# Mutating a minibinder against a CYTH domain-containing protein

The target, a CYTH domain-containing protein from unclassified Spirochaetota (possibly one domain of it): MAALEIEIKAYCDDRAKVAERLKALGARHIGLVTERDLYLNHPARDFKNTDEALRIRQANGRAILTYKGPKLSAVAKTRLEQEVAVDDFDSLLNILQYLGFHEAGSVVKMREIYLFDEITICLDEVESLGFFVELEKKGSEREQAEGELFSLAADLGLDRFERRSYLELKYNI

The starting minibinder, 63 residues long: MPLSPEELEEERRFLRREANMTPKERAIMEEYLAEKEAAEASGRGNSAWLDDDDDPSDTLRLL

At the start, binder helix 2 lay against a target patch formed by F150, F161 and R163. A long binder loop placed W49 among target F47, A104 and L167. The loop's acidic end and helix 3 ran along target strands carrying both basic residues (K9, R55, K68, R111) and acidic ones (E5, E7, E134, E136).

All structures and binding effects here were computed and would need experiments to confirm them. Each mutant was compared with the parent sequence, the best design up to that point.

## L50→Y

Binder loop residue L50 touched target E168. Predicted affinity increased with tyrosine, and the mutation was kept. The larger ring also reached target L167 and I173, probably burying more nonpolar surface.

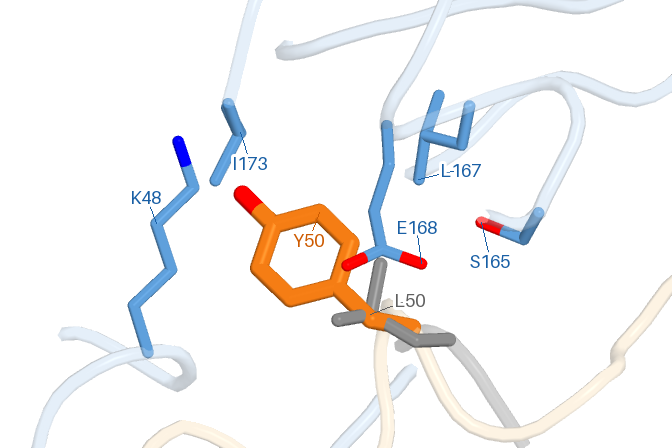
L50→Y near target L167, E168 and I173, with the old side chain gray, the new one orange and target residues blue. Here and below, any dashes link polar atoms that lie close in one sampled model; the text counts only contacts that most of the models share.

## Y32→V + D53→I

Binder Y32, in helix 2, lay against target I8, F150, F161 and R163, while loop residue D53 hydrogen-bonded to target Y39 and, through its backbone, R57. The mutant scored far below the parent sequence. It could not be placed reliably on the target, so no contacts explained the loss.

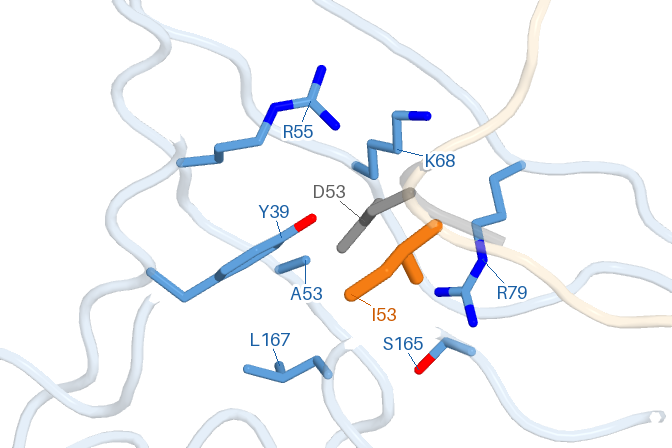
D53→I with target Y39, R55 and K68.

## R13→Q + I28→L + A48→K + L62→R

Binder R13 (helix 1) paired with target D117, and I28 (helix 2) touched target F161. A48 (loop) contacted target D51, E52 and R79, and L62 (helix 3) met target N60 and I64. Predicted affinity decreased sharply. No trustworthy complex emerged, and no single mutation could be blamed.

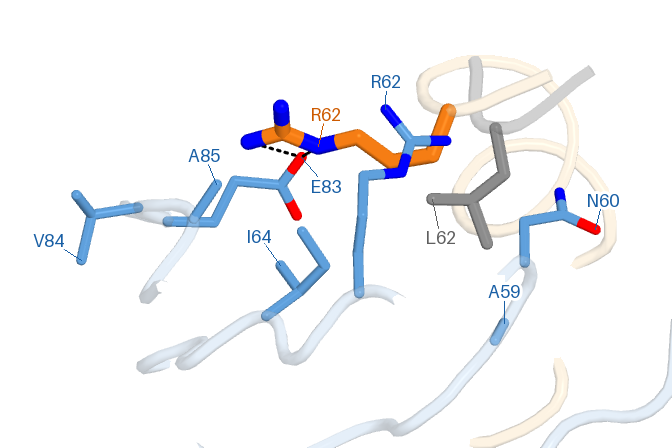
L62→R with target N60, R62 and I64.

## Y32→F + E35→D + K36→R + L62→N

In binder helix 2, Y32 sat on target F150 and F161, E35 grazed target R163, and K36 paired with target E146. Binder L62 touched target I64. This mutant scored above the parent sequence and replaced it.

F32 kept the aromatic packing, D35 formed a salt bridge with target R163, R36 added a hydrogen bond to the target E7 backbone, and N62 bonded to target E83. Better polar pairing may have helped, though the contributions could not be separated.

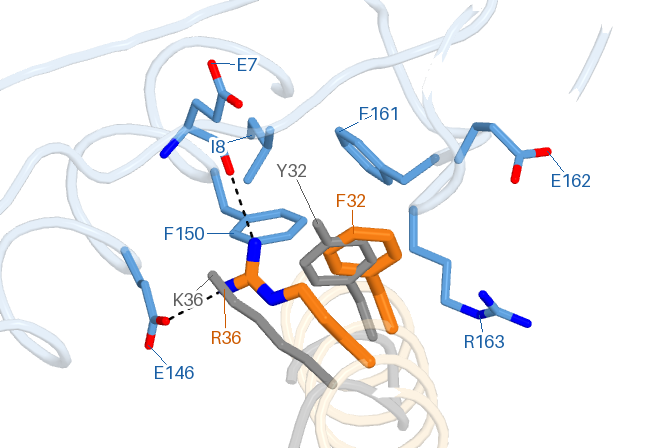
Y32→F and K36→R with target E7, E146, F150 and F161.

## E11→R

Binder E11, in helix 1, formed a salt bridge with target R21. Predicted affinity was essentially unchanged, and the parent sequence stayed. Arginine found no lasting partner, suggesting that the bridge had contributed little.

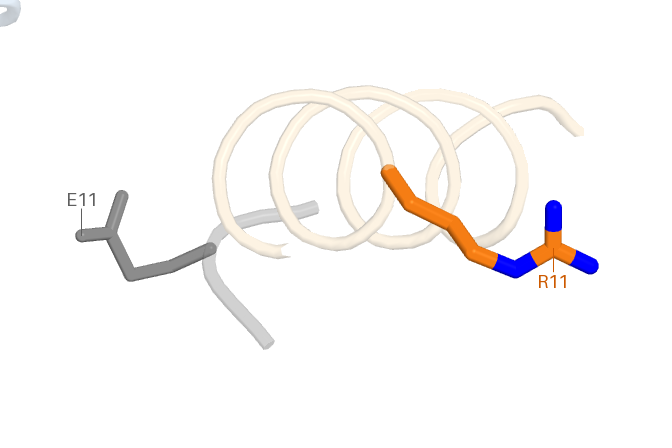
E11→R, with the old binder overlaid on the new pose and no target residue close enough to draw.

## D54→T + S57→T

Binder loop residue D54 paired with target K9 and touched target Y166, while S57, in helix 3, hydrogen-bonded to target E5 and E136. Predicted affinity decreased. Both threonines only brushed the target, so the lost polar bonds were a likely cause.

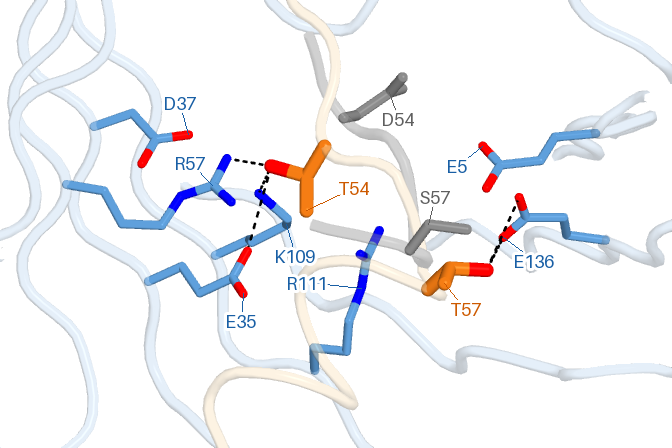
D54→T and S57→T with target E5, K109, R111 and E136.

## L33→R + S57→K

Binder L33, in helix 2, rested on target E146 and F150, and S57 bonded to target E5 and E136. The pair scored below the parent sequence. R33 and K57 made salt bridges with target E146 and E81, respectively. These apparently did not repay the lost F150 packing and serine hydrogen bonds, or the lysine's proximity to target K68.

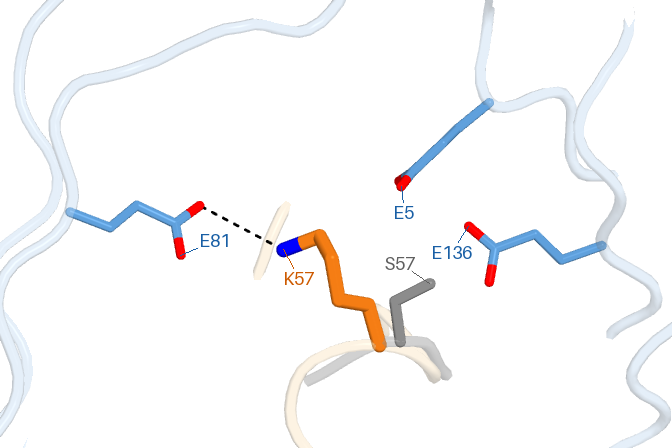
S57→K with target E5, E81 and E136.

## P56→H

Binder P56 began helix 3, against target C122 and E136. With histidine, predicted affinity decreased. It hydrogen-bonded to target R111, E134 and E136, but binder D54 lost its bridge to target K9. The rigid proline may have helped position the adjoining loop.

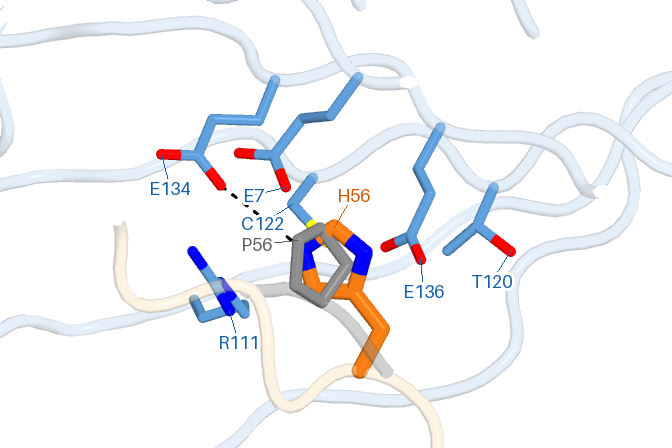
P56→H with target R111, C122, E134 and E136.

## D53→G + D55→S

In the binder loop, D53 contacted target Y39 and L167, while D55 sat near the like charges of target E5, E7 and E136. Predicted affinity increased, and both mutations were carried forward.

The G53 backbone bonded to target R57, and S55 bonded to target R111 and E136. Removing negative charge beside an acidic cluster plausibly eased repulsion, and glycine may have let the loop settle.

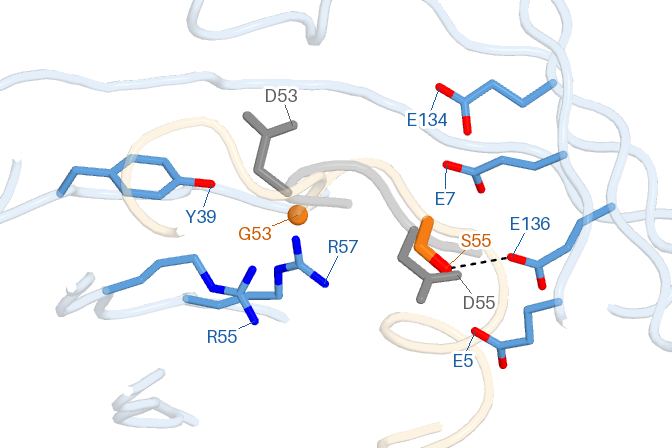
D53→G and D55→S with target E5, E7, R57 and E136.

## L3→P + E10→R

Neither binder L3, near the N-terminus, nor E10, in helix 1, had a stable target contact. The mutant scored far above the parent sequence and took its place.

P3 remained unengaged, but R10 lay against target D117 and E118, forming a salt bridge with the latter. Binder R13, F14 and R17 gained contacts with target D117, G147 and L152, respectively. Matching the acidic loop's charge probably seated helix 1, although neither mutation was tested alone.

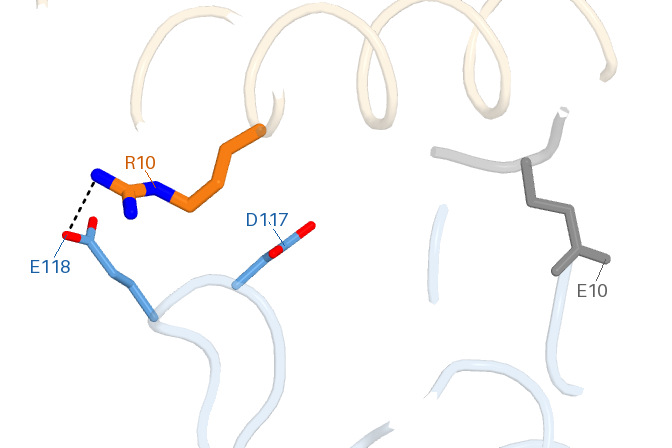
E10→R with target D117 and E118, the old binder overlaid on the new pose.

## E25→R + F32→H + D54→F + P56→Q

In binder helix 2, E25 touched target A154 and F32 covered target F150 and F161. Binder D54 paired with target K9, and P56 met target T120, C122 and E136. A large decrease in predicted affinity followed.

R25 and H32 kept their neighbors, and Q56 bonded to target T120 and E136. F54 shifted to target R55 and K68, giving up the aspartate's polar bonds, which was one plausible cause among several.

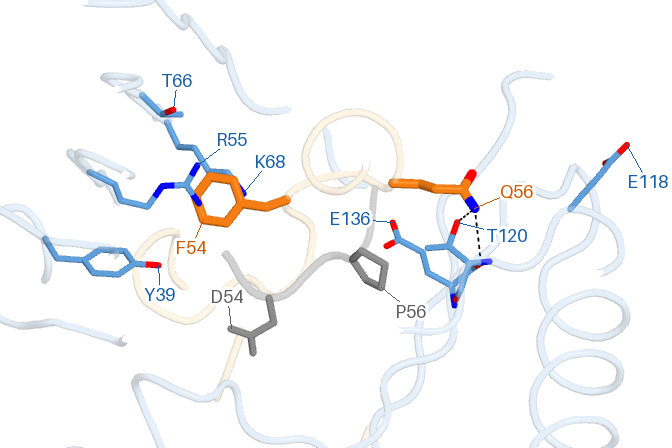
D54→F and P56→Q with target R55, K68, T120 and E136, the old binder overlaid on the new pose.

## E25→L + R36→M

Binder E25 touched target A154, while R36 bonded to target E7 and E146. This pair scored far below the parent sequence. L25 added target F150, but uncharged M36 retained only target R163, and binder R10 left the acidic loop. Losing both arginines' salt bridges probably outweighed the added packing.

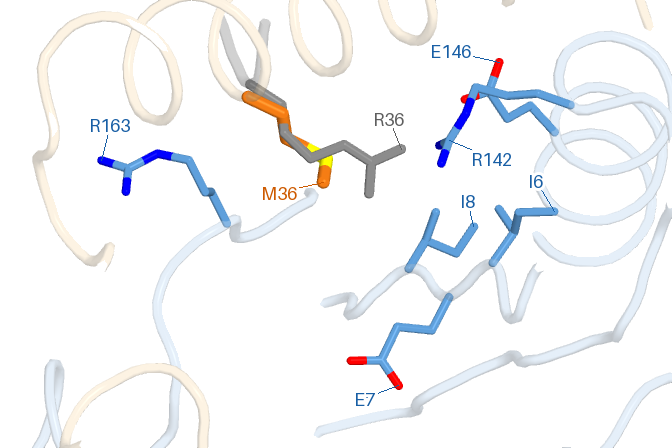
R36→M with target E7, E146 and R163.

## E25→M

Binder E25, beside target A154, was next changed alone. Predicted affinity decreased. Methionine also reached target F161, while distant binder W49 lost contact with target L40. These small shifts offered no clear explanation.

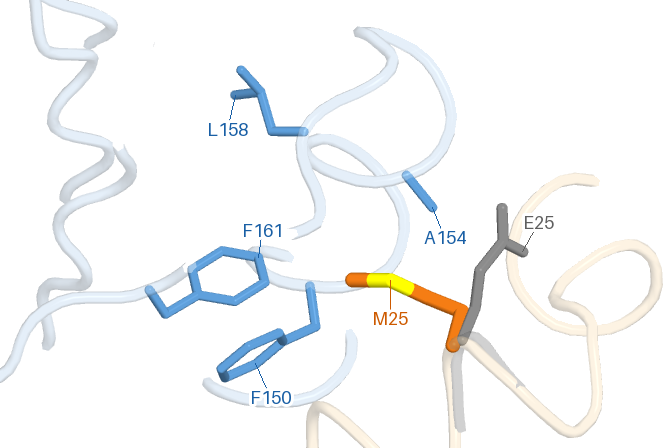
E25→M with target F150, A154 and F161.

## D58→S

Binder D58, in helix 3, formed salt bridges with target R55 and K68. The mutant scored about level with the parent sequence and was not kept. Serine hydrogen-bonded to target R57, perhaps offsetting the lost bridges.

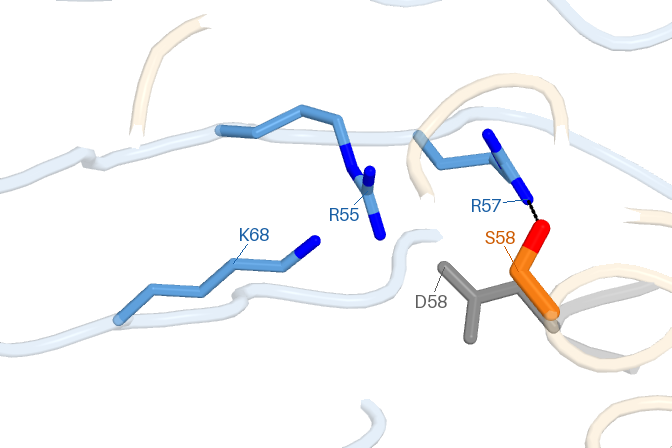
D58→S with target R55, R57 and K68.

## M21→F

Binder M21, in the loop between helices 1 and 2, rested on target S151 and A154. Predicted affinity decreased steeply. Phenylalanine traded target A154 for F150, and binder R10 lost its packing against target E118. The rigid ring may have fitted this junction less well than flexible methionine.

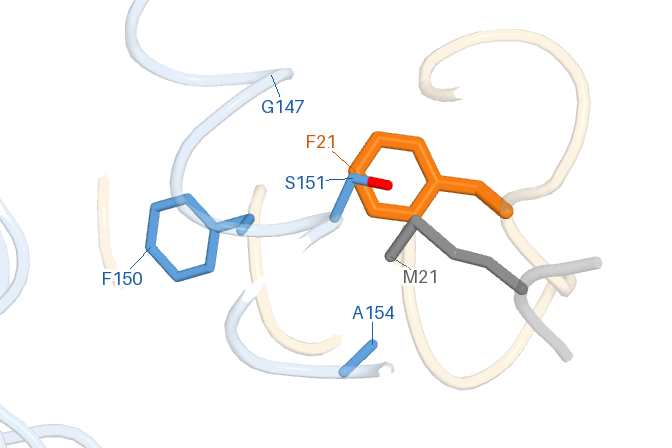
M21→F with target F150, S151 and A154.

## F14→L

Binder F14, in helix 1, lay over target G147 and E148. Leucine scored below the parent sequence. It kept only E148, suggesting that a flat ring better covered the surface left open by glycine.

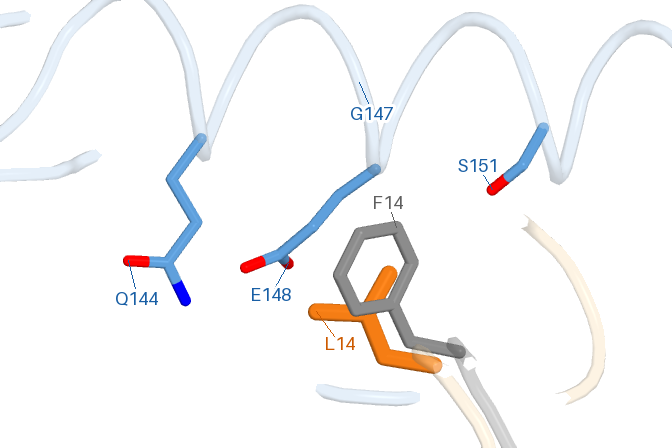
F14→L with target G147 and E148.

## E11→R + F14→L

Binder E11 now had no persistent partner, while F14 covered target G147 and E148. Predicted affinity decreased greatly. L14 again missed G147, R11 made no lasting contact, and binder R10 sat near the like charge of target K137. The drop exceeded that for F14→L alone, so E11→R, harmless earlier, appeared costly in this background.

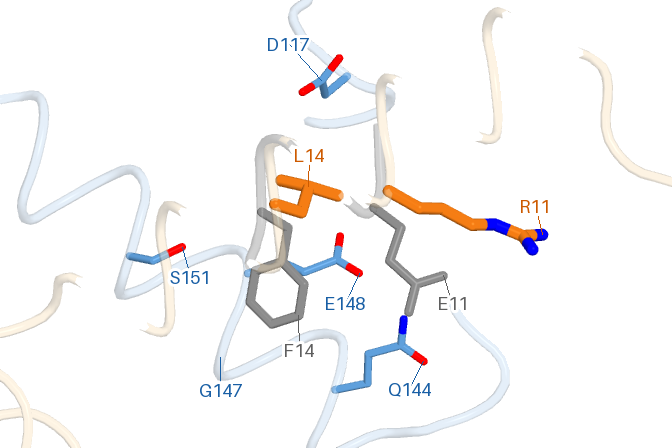
E11→R and F14→L with target D117, G147 and E148.

## F14→L + G53→D

Binder F14 touched target G147 and E148, and the G53 backbone bonded to target R57. The mutant scored far below the parent sequence, a larger loss than with F14→L alone.

The restored D53 made salt bridges with target R55 and K68, but binder D52 lost its own bridge to K68, as it had with F14→L alone, and binder Y50 lost a backbone bond to target S165. A side chain at position 53 may have strained the loop despite its new bonds.

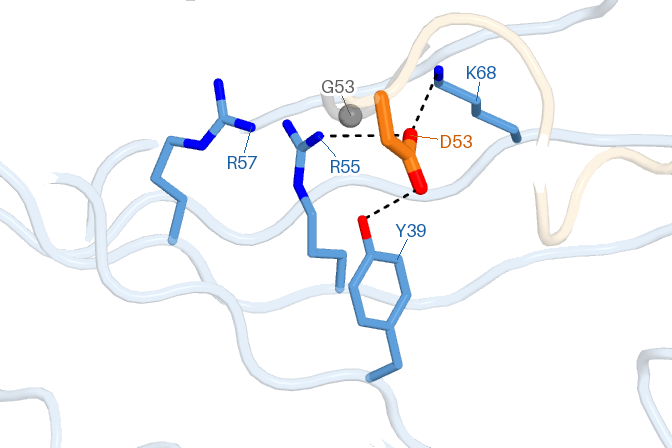
G53→D with target Y39, R55, R57 and K68.

## The final design and what the target favored

The best design carried L3→P + E10→R + Y32→F + E35→D + K36→R + L50→Y + D53→G + D55→S + L62→N. Its predicted affinity was far above that of the start, and its interface was modelled with confidence.

Its sequence: MPPSPEELERERRFLRREANMTPKERAIMEEFLADREAAEASGRGNSAWYDDGDSPSDTLRNL

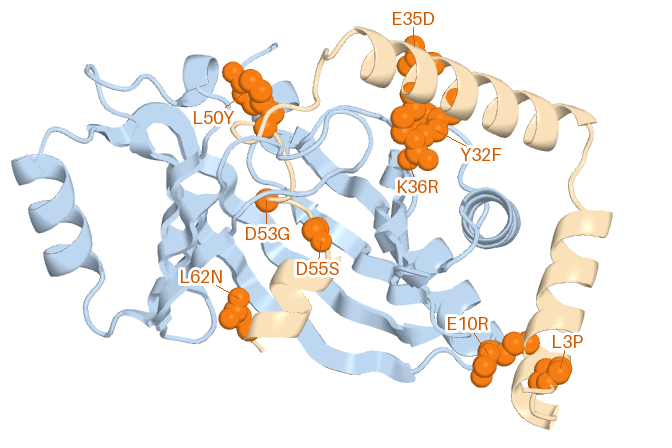
The final complex, with the target pale blue, the binder pale orange and side chains that differ from the start as orange spheres.

Along the binder's first two helices, the predictions favored complementary charges: R10 by target D117 and E118, D35 by target R163, and R36 by target E146, though each arrived with other mutations. They also favored aromatic rings at binder positions 14 and 32, methionine at 21 and glutamate at 25.

In the binder's long loop and helix 3, they favored tyrosine at 50, glycine at 53, aspartate at 54 facing target K9, proline at 56, and serines at 55 and 57 beside the target's glutamates. Binder W49 packed extensively but was never varied.

The predictions argued against a ring at binder position 21, a smaller side chain at 14, and mutants that broke the polar bonds of R36, D54 or S57. Extra contacts alone were a poor guide, since several mutants gained salt bridges or hydrogen bonds while losing predicted affinity.